Engineer: The target is a DUF2867 domain-containing protein from an unclassified Dysgonomonas, possibly just one domain of it. Its sequence is MKVSRTSIVSDDLIFKYLPSSYKESFYCEVPHSDNLTADDLQVDFWTDLPKWIGLLFRLRNWLVKPFGLKHSESEVDVKAKLVECIRSGESFDMMSIPDKSEDETIFCLTDSHLTMYFSIRIIENEDNFSTIKYSTVVQFHNKLGFLYFYTILPFHYIIILYKIKRQMKKLF

The starting binder is a helical minibinder: MSKEEELYDFLVEILEEFMEDTDDPELAKMLAKPLTSLLKSINSKKSKYFDKKAEKLMKEWIKRNQ

What is the site like?

Analyst: It is mostly helical and hydrophobic. The binder's first helix lies along target Trp52, Leu55, Leu59 and Trp62, while its second covers Phe155, Ile158 and their neighbours. Lysines and arginines border the patch. All structures and binding outcomes here come from computational prediction, and none is measured.

Engineer: Which direction does binding move with F18Y/L35I?

Analyst: Sharply downward, in the prediction, with no reliable pose. Binder Phe18 sits against target Trp52 and Tyr162, and Leu35 against target Phe155. An added hydroxyl or a branch near the backbone may fit poorly there. The starting design remains the incumbent, our best so far.

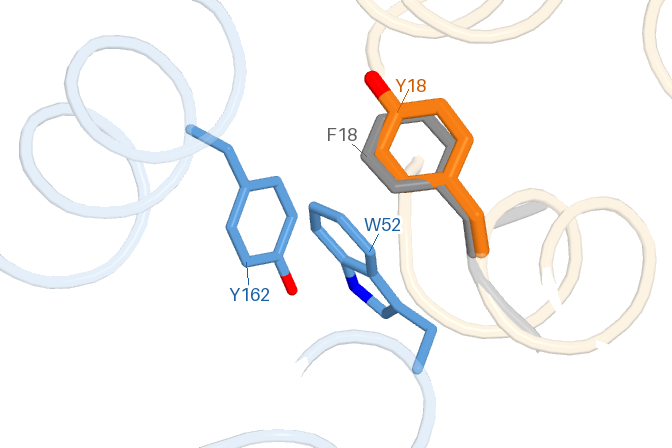
F18Y beside target Trp52 and Tyr162, with the old side chain gray, the new one orange and target residues blue. Each close-up shows one of several predicted models, with close polar atoms joined by dashes; the discussion ignores those that don't recur across predictions.

Engineer: Does the E17A/P34A mutant bind more tightly than the incumbent?

Analyst: Yes, it is predicted to bind much more tightly, and becomes the incumbent. Ala17 still touches target Lys51 and Trp52, giving up the glutamate's Lys51 salt bridge and Leu55 contact. Ala34 keeps target Phe155 but loses Pro154. Added contacts don't explain this gain. Removing proline may steady the second helix, though neither substitution appears alone.

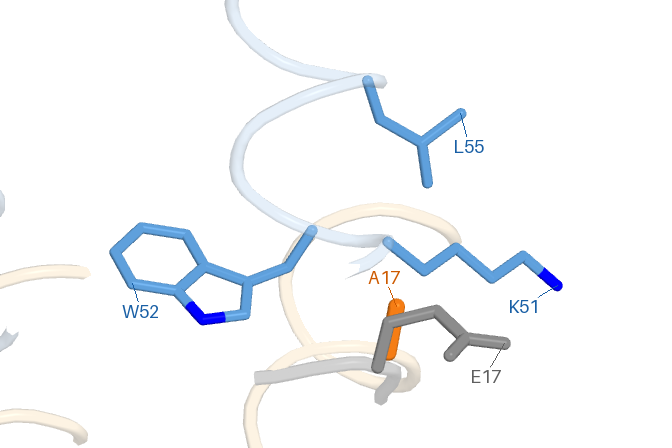
E17A with target Lys51, Trp52 and Leu55.

Engineer: Will the target be bound less tightly after L11V/I14W?

Analyst: Yes, far less tightly by prediction, and the placement becomes uncertain. Binder Leu11 touches target Leu59, and Ile14 nestles among Leu55, Leu56 and Leu59. Tryptophan is plausibly too bulky for that leucine cluster, while valine shortens the reach from position 11.

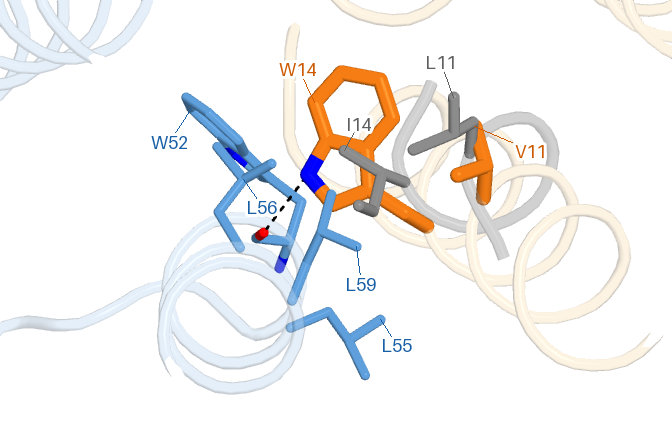
I14W and L11V with target Trp52, Leu55, Leu56 and Leu59.

Engineer: Does L11N/A34L bind the target more tightly than the incumbent does?

Analyst: No, about as tightly in the model, so the incumbent stays. Polar Asn11 loses target Leu59, while Leu34 adds Pro154 and Ile158 to its Phe155 contact. Binder Glu6 and Phe10 pick up target Trp62, though Phe10 leaves Leu55. Gains and losses may cancel.

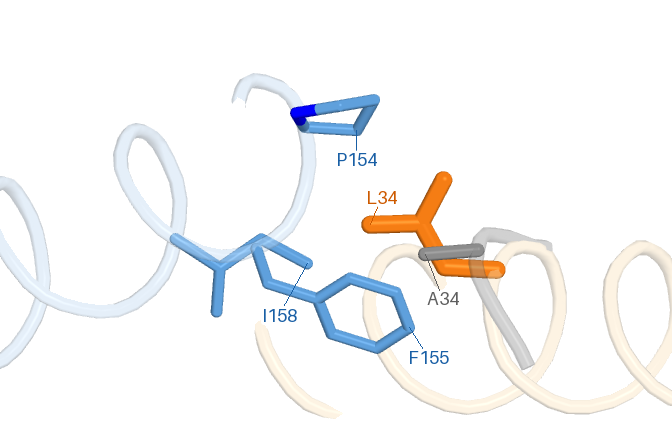
A34L with target Pro154, Phe155 and Ile158.

Engineer: Which way does binding go with L27A/A34G?

Analyst: Steeply downward, as computed. Ala27 cannot reach target Leu161 and Tyr162 as leucine does, and Gly34 only grazes Phe155. Binder Met30 also loses target Tyr157, and Leu31 loses Trp52. The second helix sheds hydrophobic surface, and glycine probably loosens it too.

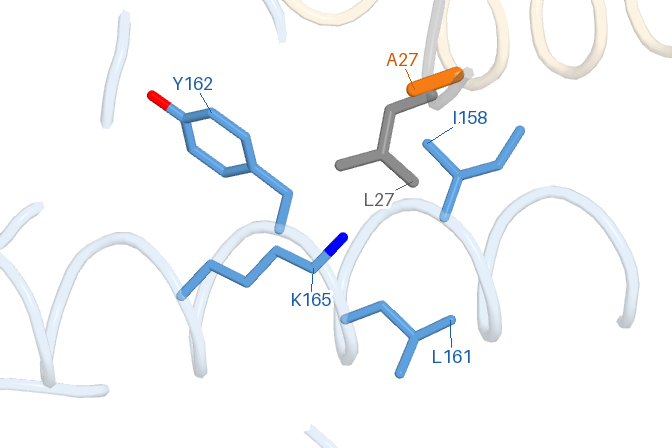
L27A with target Ile158, Leu161, Tyr162 and Lys165.

Engineer: Is D21Y/A34W a tighter binder than the incumbent?

Analyst: No, predicted binding is far weaker, with no dependable arrangement. Binder Asp21 touches target Pro50 and Trp52, hydrogen-bonds to Tyr162 and pairs with Arg166. Tyrosine removes that charge, and tryptophan at 34 may crowd target Phe155.

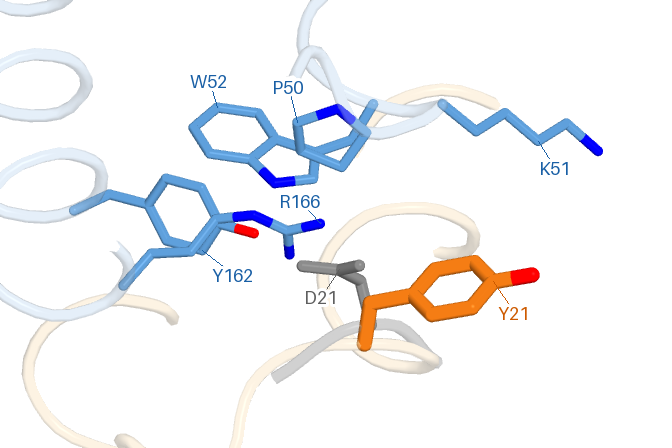
D21Y, laid onto the earlier design's pose, with target Pro50, Lys51, Trp52, Tyr162 and Arg166.

Engineer: Will the target be held less tightly after E6Q/L11W?

Analyst: Yes, less tightly in the prediction. Gln6 settles against target Trp62, which the glutamate only brushes, and binder Ile42 gains target Leu63. But Trp11 loses Leu59 and binder Phe10 loses Leu55, suggesting that the large ring fits poorly beside those target leucines.

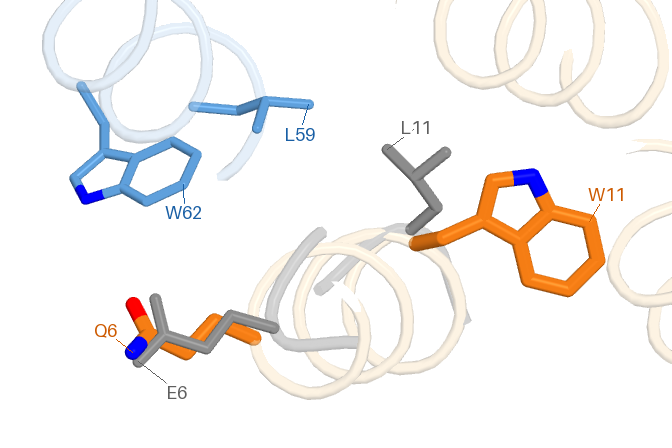
E6Q and L11W with target Leu59 and Trp62.

Engineer: Does F18L/D21L/L27V/L35W bind more tightly than the incumbent does?

Analyst: No, it is modelled as much weaker, without a trustworthy pose. Leu21 cannot make aspartate's polar bonds to target Tyr162 and Arg166. The other substitutions shrink the side chains facing target Trp52 and Leu161 and enlarge the one facing Phe155. The blame cannot be assigned.

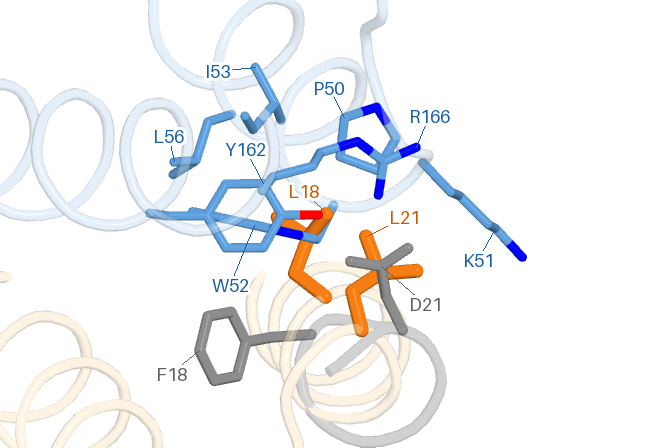
D21L and F18L, laid onto the earlier design's pose, with target residues including Trp52, Tyr162 and Arg166.

Engineer: Which direction does binding move with F10Q/A34M?

Analyst: Nowhere much; predicted binding stays flat and the incumbent stands. Gln10 keeps target Leu59 but trades the phenylalanine's Leu55 and Arg58 for Trp62. Met34 spreads over target Pro154, Phe155 and Ile158, and binder Asp23 pairs with target Lys169. These gains may offset lost packing at binder Leu11, Asp21 and Leu31.

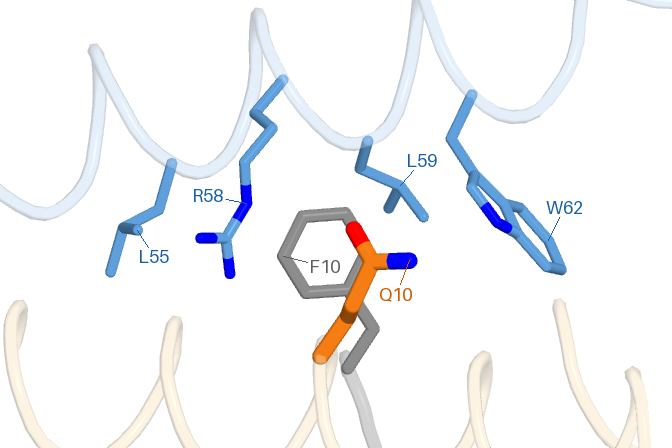
F10Q with target Leu55, Arg58, Leu59 and Trp62.

Engineer: Does the E4P/L11M/F18L/D21E mutant grip the target more tightly than the incumbent?

Analyst: Yes, it is predicted to, and it takes over as incumbent. Position 4 stays off the interface, Met11 keeps target Leu59, and Leu18 adds Tyr162 to its Trp52 contact. Glu21 gives up the Arg166 salt bridge but hydrogen-bonds to the backbone of target Lys51 and Trp52, while its own backbone bonds to Tyr162. The longer acid seems to cap the start of that target helix, which could outweigh binder Leu27 losing target Leu161, though its share isn't isolated.

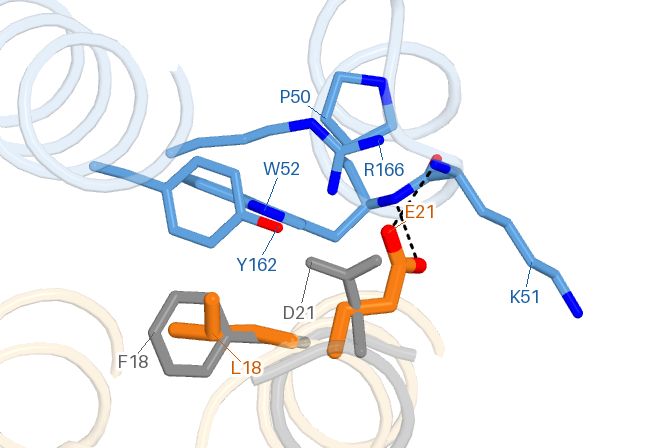
D21E and F18L with target Pro50, Lys51, Trp52, Tyr162 and Arg166.

Engineer: Will the target be bound less tightly after M19S/L35F?

Analyst: Yes, less tightly, as modelled. Position 19 has no lasting target contact either way. Phe35 adds target Leu56 and Leu59 to Phe155, while binder Leu38 loses target Leu63. The extra contacts don't explain the decline; the ring may disturb neighbouring packing, or serine may weaken the first helix.

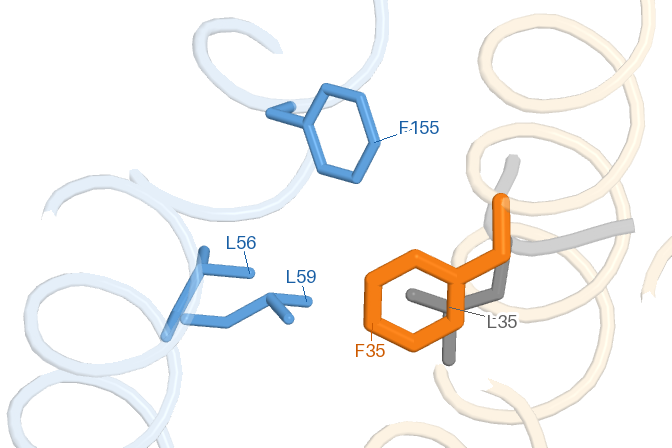
L35F with target Leu56, Leu59 and Phe155.

Engineer: Does E6I/L7M bind the target more tightly than the incumbent does?

Analyst: Yes, more tightly by prediction, making it the new incumbent. Ile6 rests on target Trp62, where the glutamate has no stable contact. Met7 keeps Trp62 and also reaches target Leu63, which binder Leu38 no longer touches. Together they probably cover this hydrophobic end of the site better.

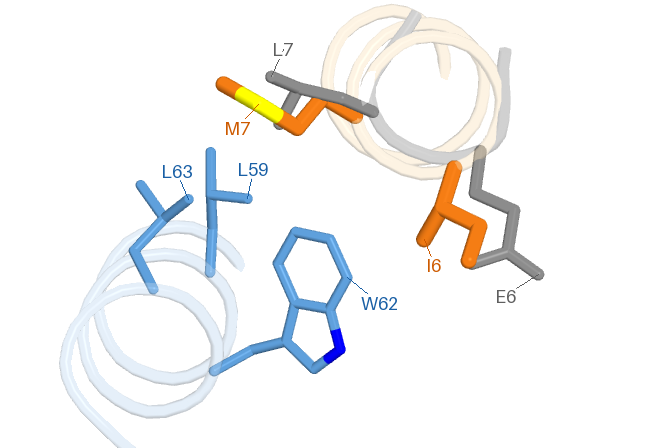
L7M and E6I with target Leu59, Trp62 and Leu63.

Engineer: Where does binding go with F10Q/S44P?

Analyst: Far downward in the model, with no convincing pose. Glutamine removes the ring lying on target Leu55, Arg58 and Leu59, yet is tolerated earlier alongside A34M. Binder Ser44 makes no steady target contact, but proline there could distort the third helix.

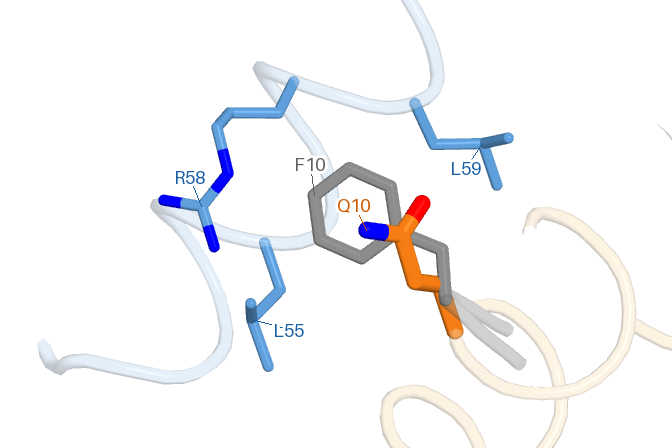
F10Q with target Leu55, Arg58 and Leu59.

Engineer: Is N43D/S44P a tighter binder than the incumbent?

Analyst: No, predicted binding is much weaker, and the pose is again unresolved. Neither the binder's loop residue Asn43 nor Ser44 holds the target, so contacts offer no explanation. Both mutants containing Pro44 fare badly, which hints at a problem with the binder's fold.

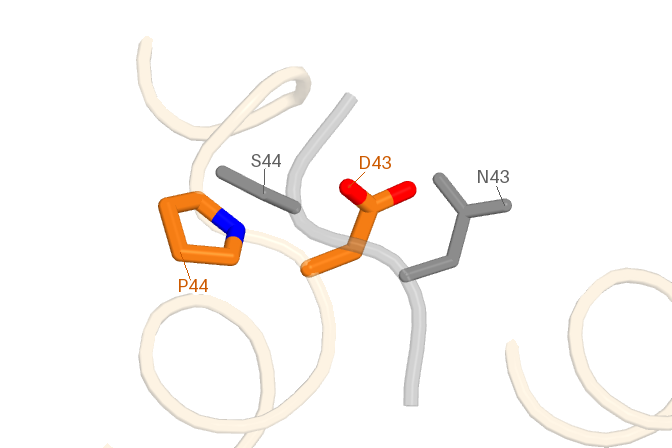
N43D and S44P, with no target residue close enough to draw.

Engineer: Will the target be held less tightly after F10W/L35W?

Analyst: Yes, far less tightly, the model says. Trp10 trades target Leu55 for Trp62, and Trp35 adds Leu59 to Phe155. Meanwhile binder Met7 loses target Trp62 and Met11 loses Leu59. The large rings seem to displace their neighbours.

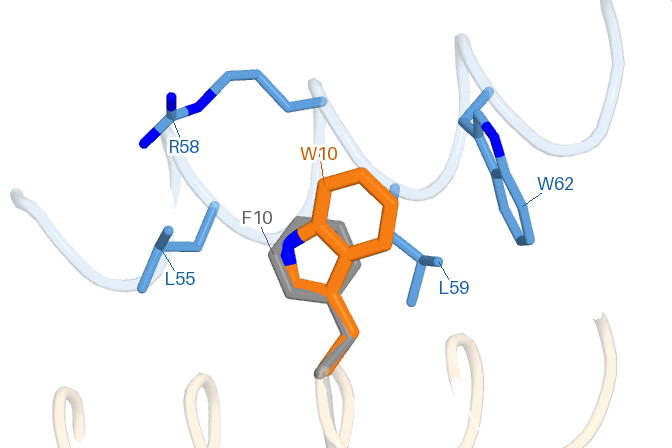
F10W with target Leu55, Arg58, Leu59 and Trp62.

Engineer: Does M7D/F10Y bind more tightly than the incumbent does?

Analyst: No, it is expected to bind far less tightly. Asp7 loses both target Trp62 and Leu63, and Tyr10 keeps Leu55 and Leu59 but drops Arg58. A short, charged side chain is probably a poor replacement for methionine against that greasy surface.

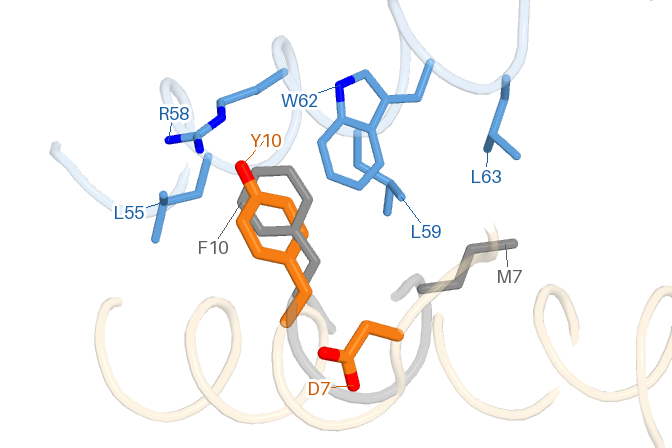
F10Y and M7D with target Leu55, Arg58, Leu59, Trp62 and Leu63.

Engineer: Which direction does binding move with F10H/E13D/D24Y/L31Y?

Analyst: Strongly downward by prediction, with no settled placement. Binder Phe10 and Glu13 both touch target Leu55, Asp24 pairs with Lys165, and Leu31 sits among Trp52, Phe155 and Ile158. The mutant removes that acid, shortens another and puts polar rings at hydrophobic contacts; any of these could matter.

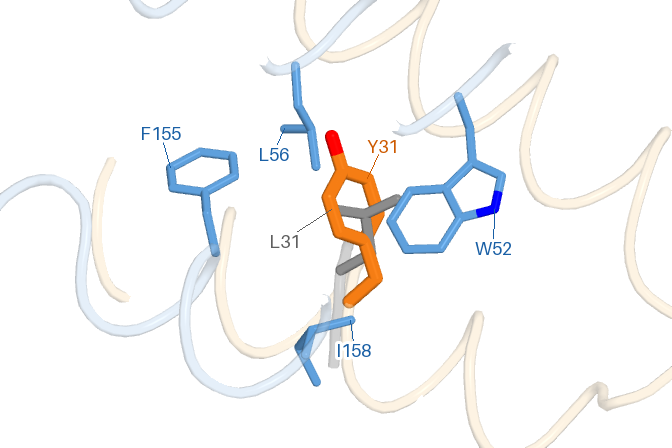
L31Y with target Trp52, Leu56, Phe155 and Ile158.

Engineer: Does the E13R/A17H/L18E/L31H mutant bind more tightly than the incumbent?

Analyst: No, computed binding is far weaker, and no pose is credible. Binder residues 17, 18 and 31 all surround target Trp52, where polar replacements would likely be costly to bury. Arg13 also brings positive charge beside target Leu55, near a basic rim.

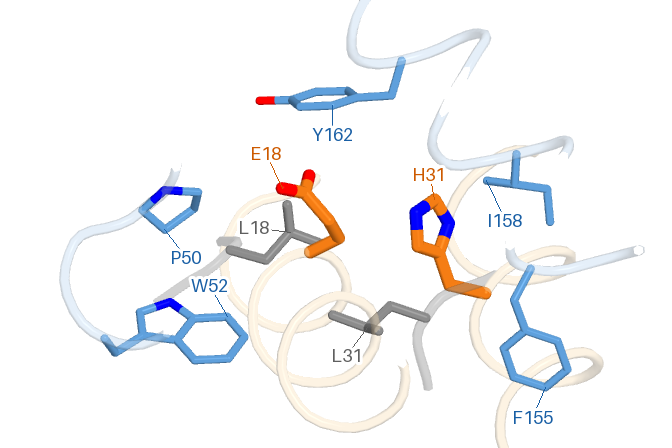
L31H and L18E with target Pro50, Trp52, Phe155, Ile158 and Tyr162.

Engineer: Will the target be bound less tightly after L18M/E21T?

Analyst: Yes, much less tightly in the prediction. Met18 keeps target Trp52 but loses Tyr162. Thr21 hydrogen-bonds to Trp52 but lacks the glutamate's contacts with Pro50, Lys51 and Tyr162, and binder Ala17 loses Lys51. Threonine is probably too short to sustain that network.

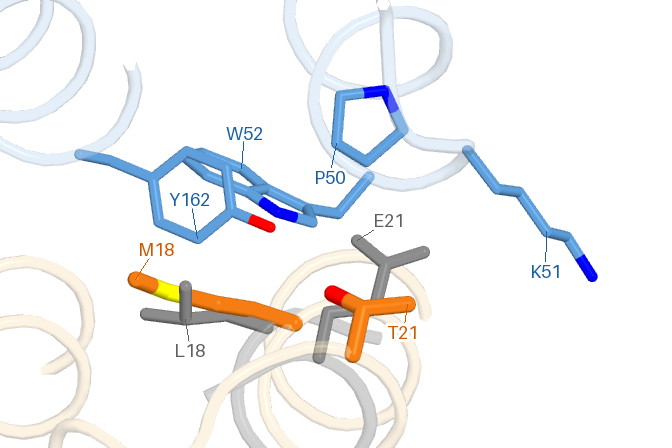
E21T and L18M with target Pro50, Lys51, Trp52 and Tyr162.

Engineer: Which design comes out best overall?

Analyst: The one carrying E17A/P34A, E4P/L11M/F18L/D21E and E6I/L7M. It is predicted to bind much better than the start, with a confidently modelled interface. Its sequence is MSKPEIMYDFMVEILEALMEETDDPELAKMLAKALTSLLKSINSKKSKYFDKKAEKLMKEWIKRNQ

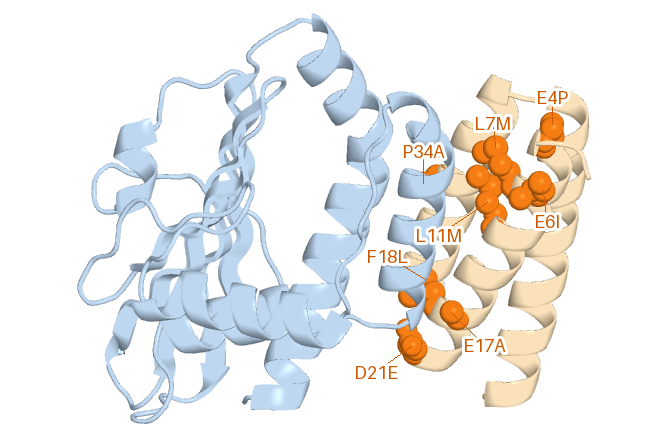
The final complex, with the target pale blue, the binder pale orange and side chains that differ from the start as orange spheres.

Engineer: So what does this target want from a binder?

Analyst: The predictions favor mostly medium-sized hydrophobic side chains on two helices. On the binder's first, Ile6 and Met7 cover target Trp62, while Phe10, Met11 and Ile14 meet the leucines around Leu59. Small Ala17 and aliphatic Leu18 sit against target Trp52. On the second, Leu27, Met30, Leu31 and Leu35 cover the face bearing target Phe155, Ile158 and Tyr162. Position 34 is favored as alanine, with leucine or methionine tolerated in the pairings tried.

At the edge, they favor acids: binder Glu21 reaching the backbone of target Lys51 and Trp52, and Asp23 and Asp24 pairing with target Lys169 and Lys165.

They disfavor mutants with tryptophan at binder positions 10, 11, 14, 34 or 35, polar groups at 7, 18 or 31, shortened side chains at 27, no acid at 21, or proline at 44. Since substitutions always come in groups, these are inferences about each position, and real binding remains unknown.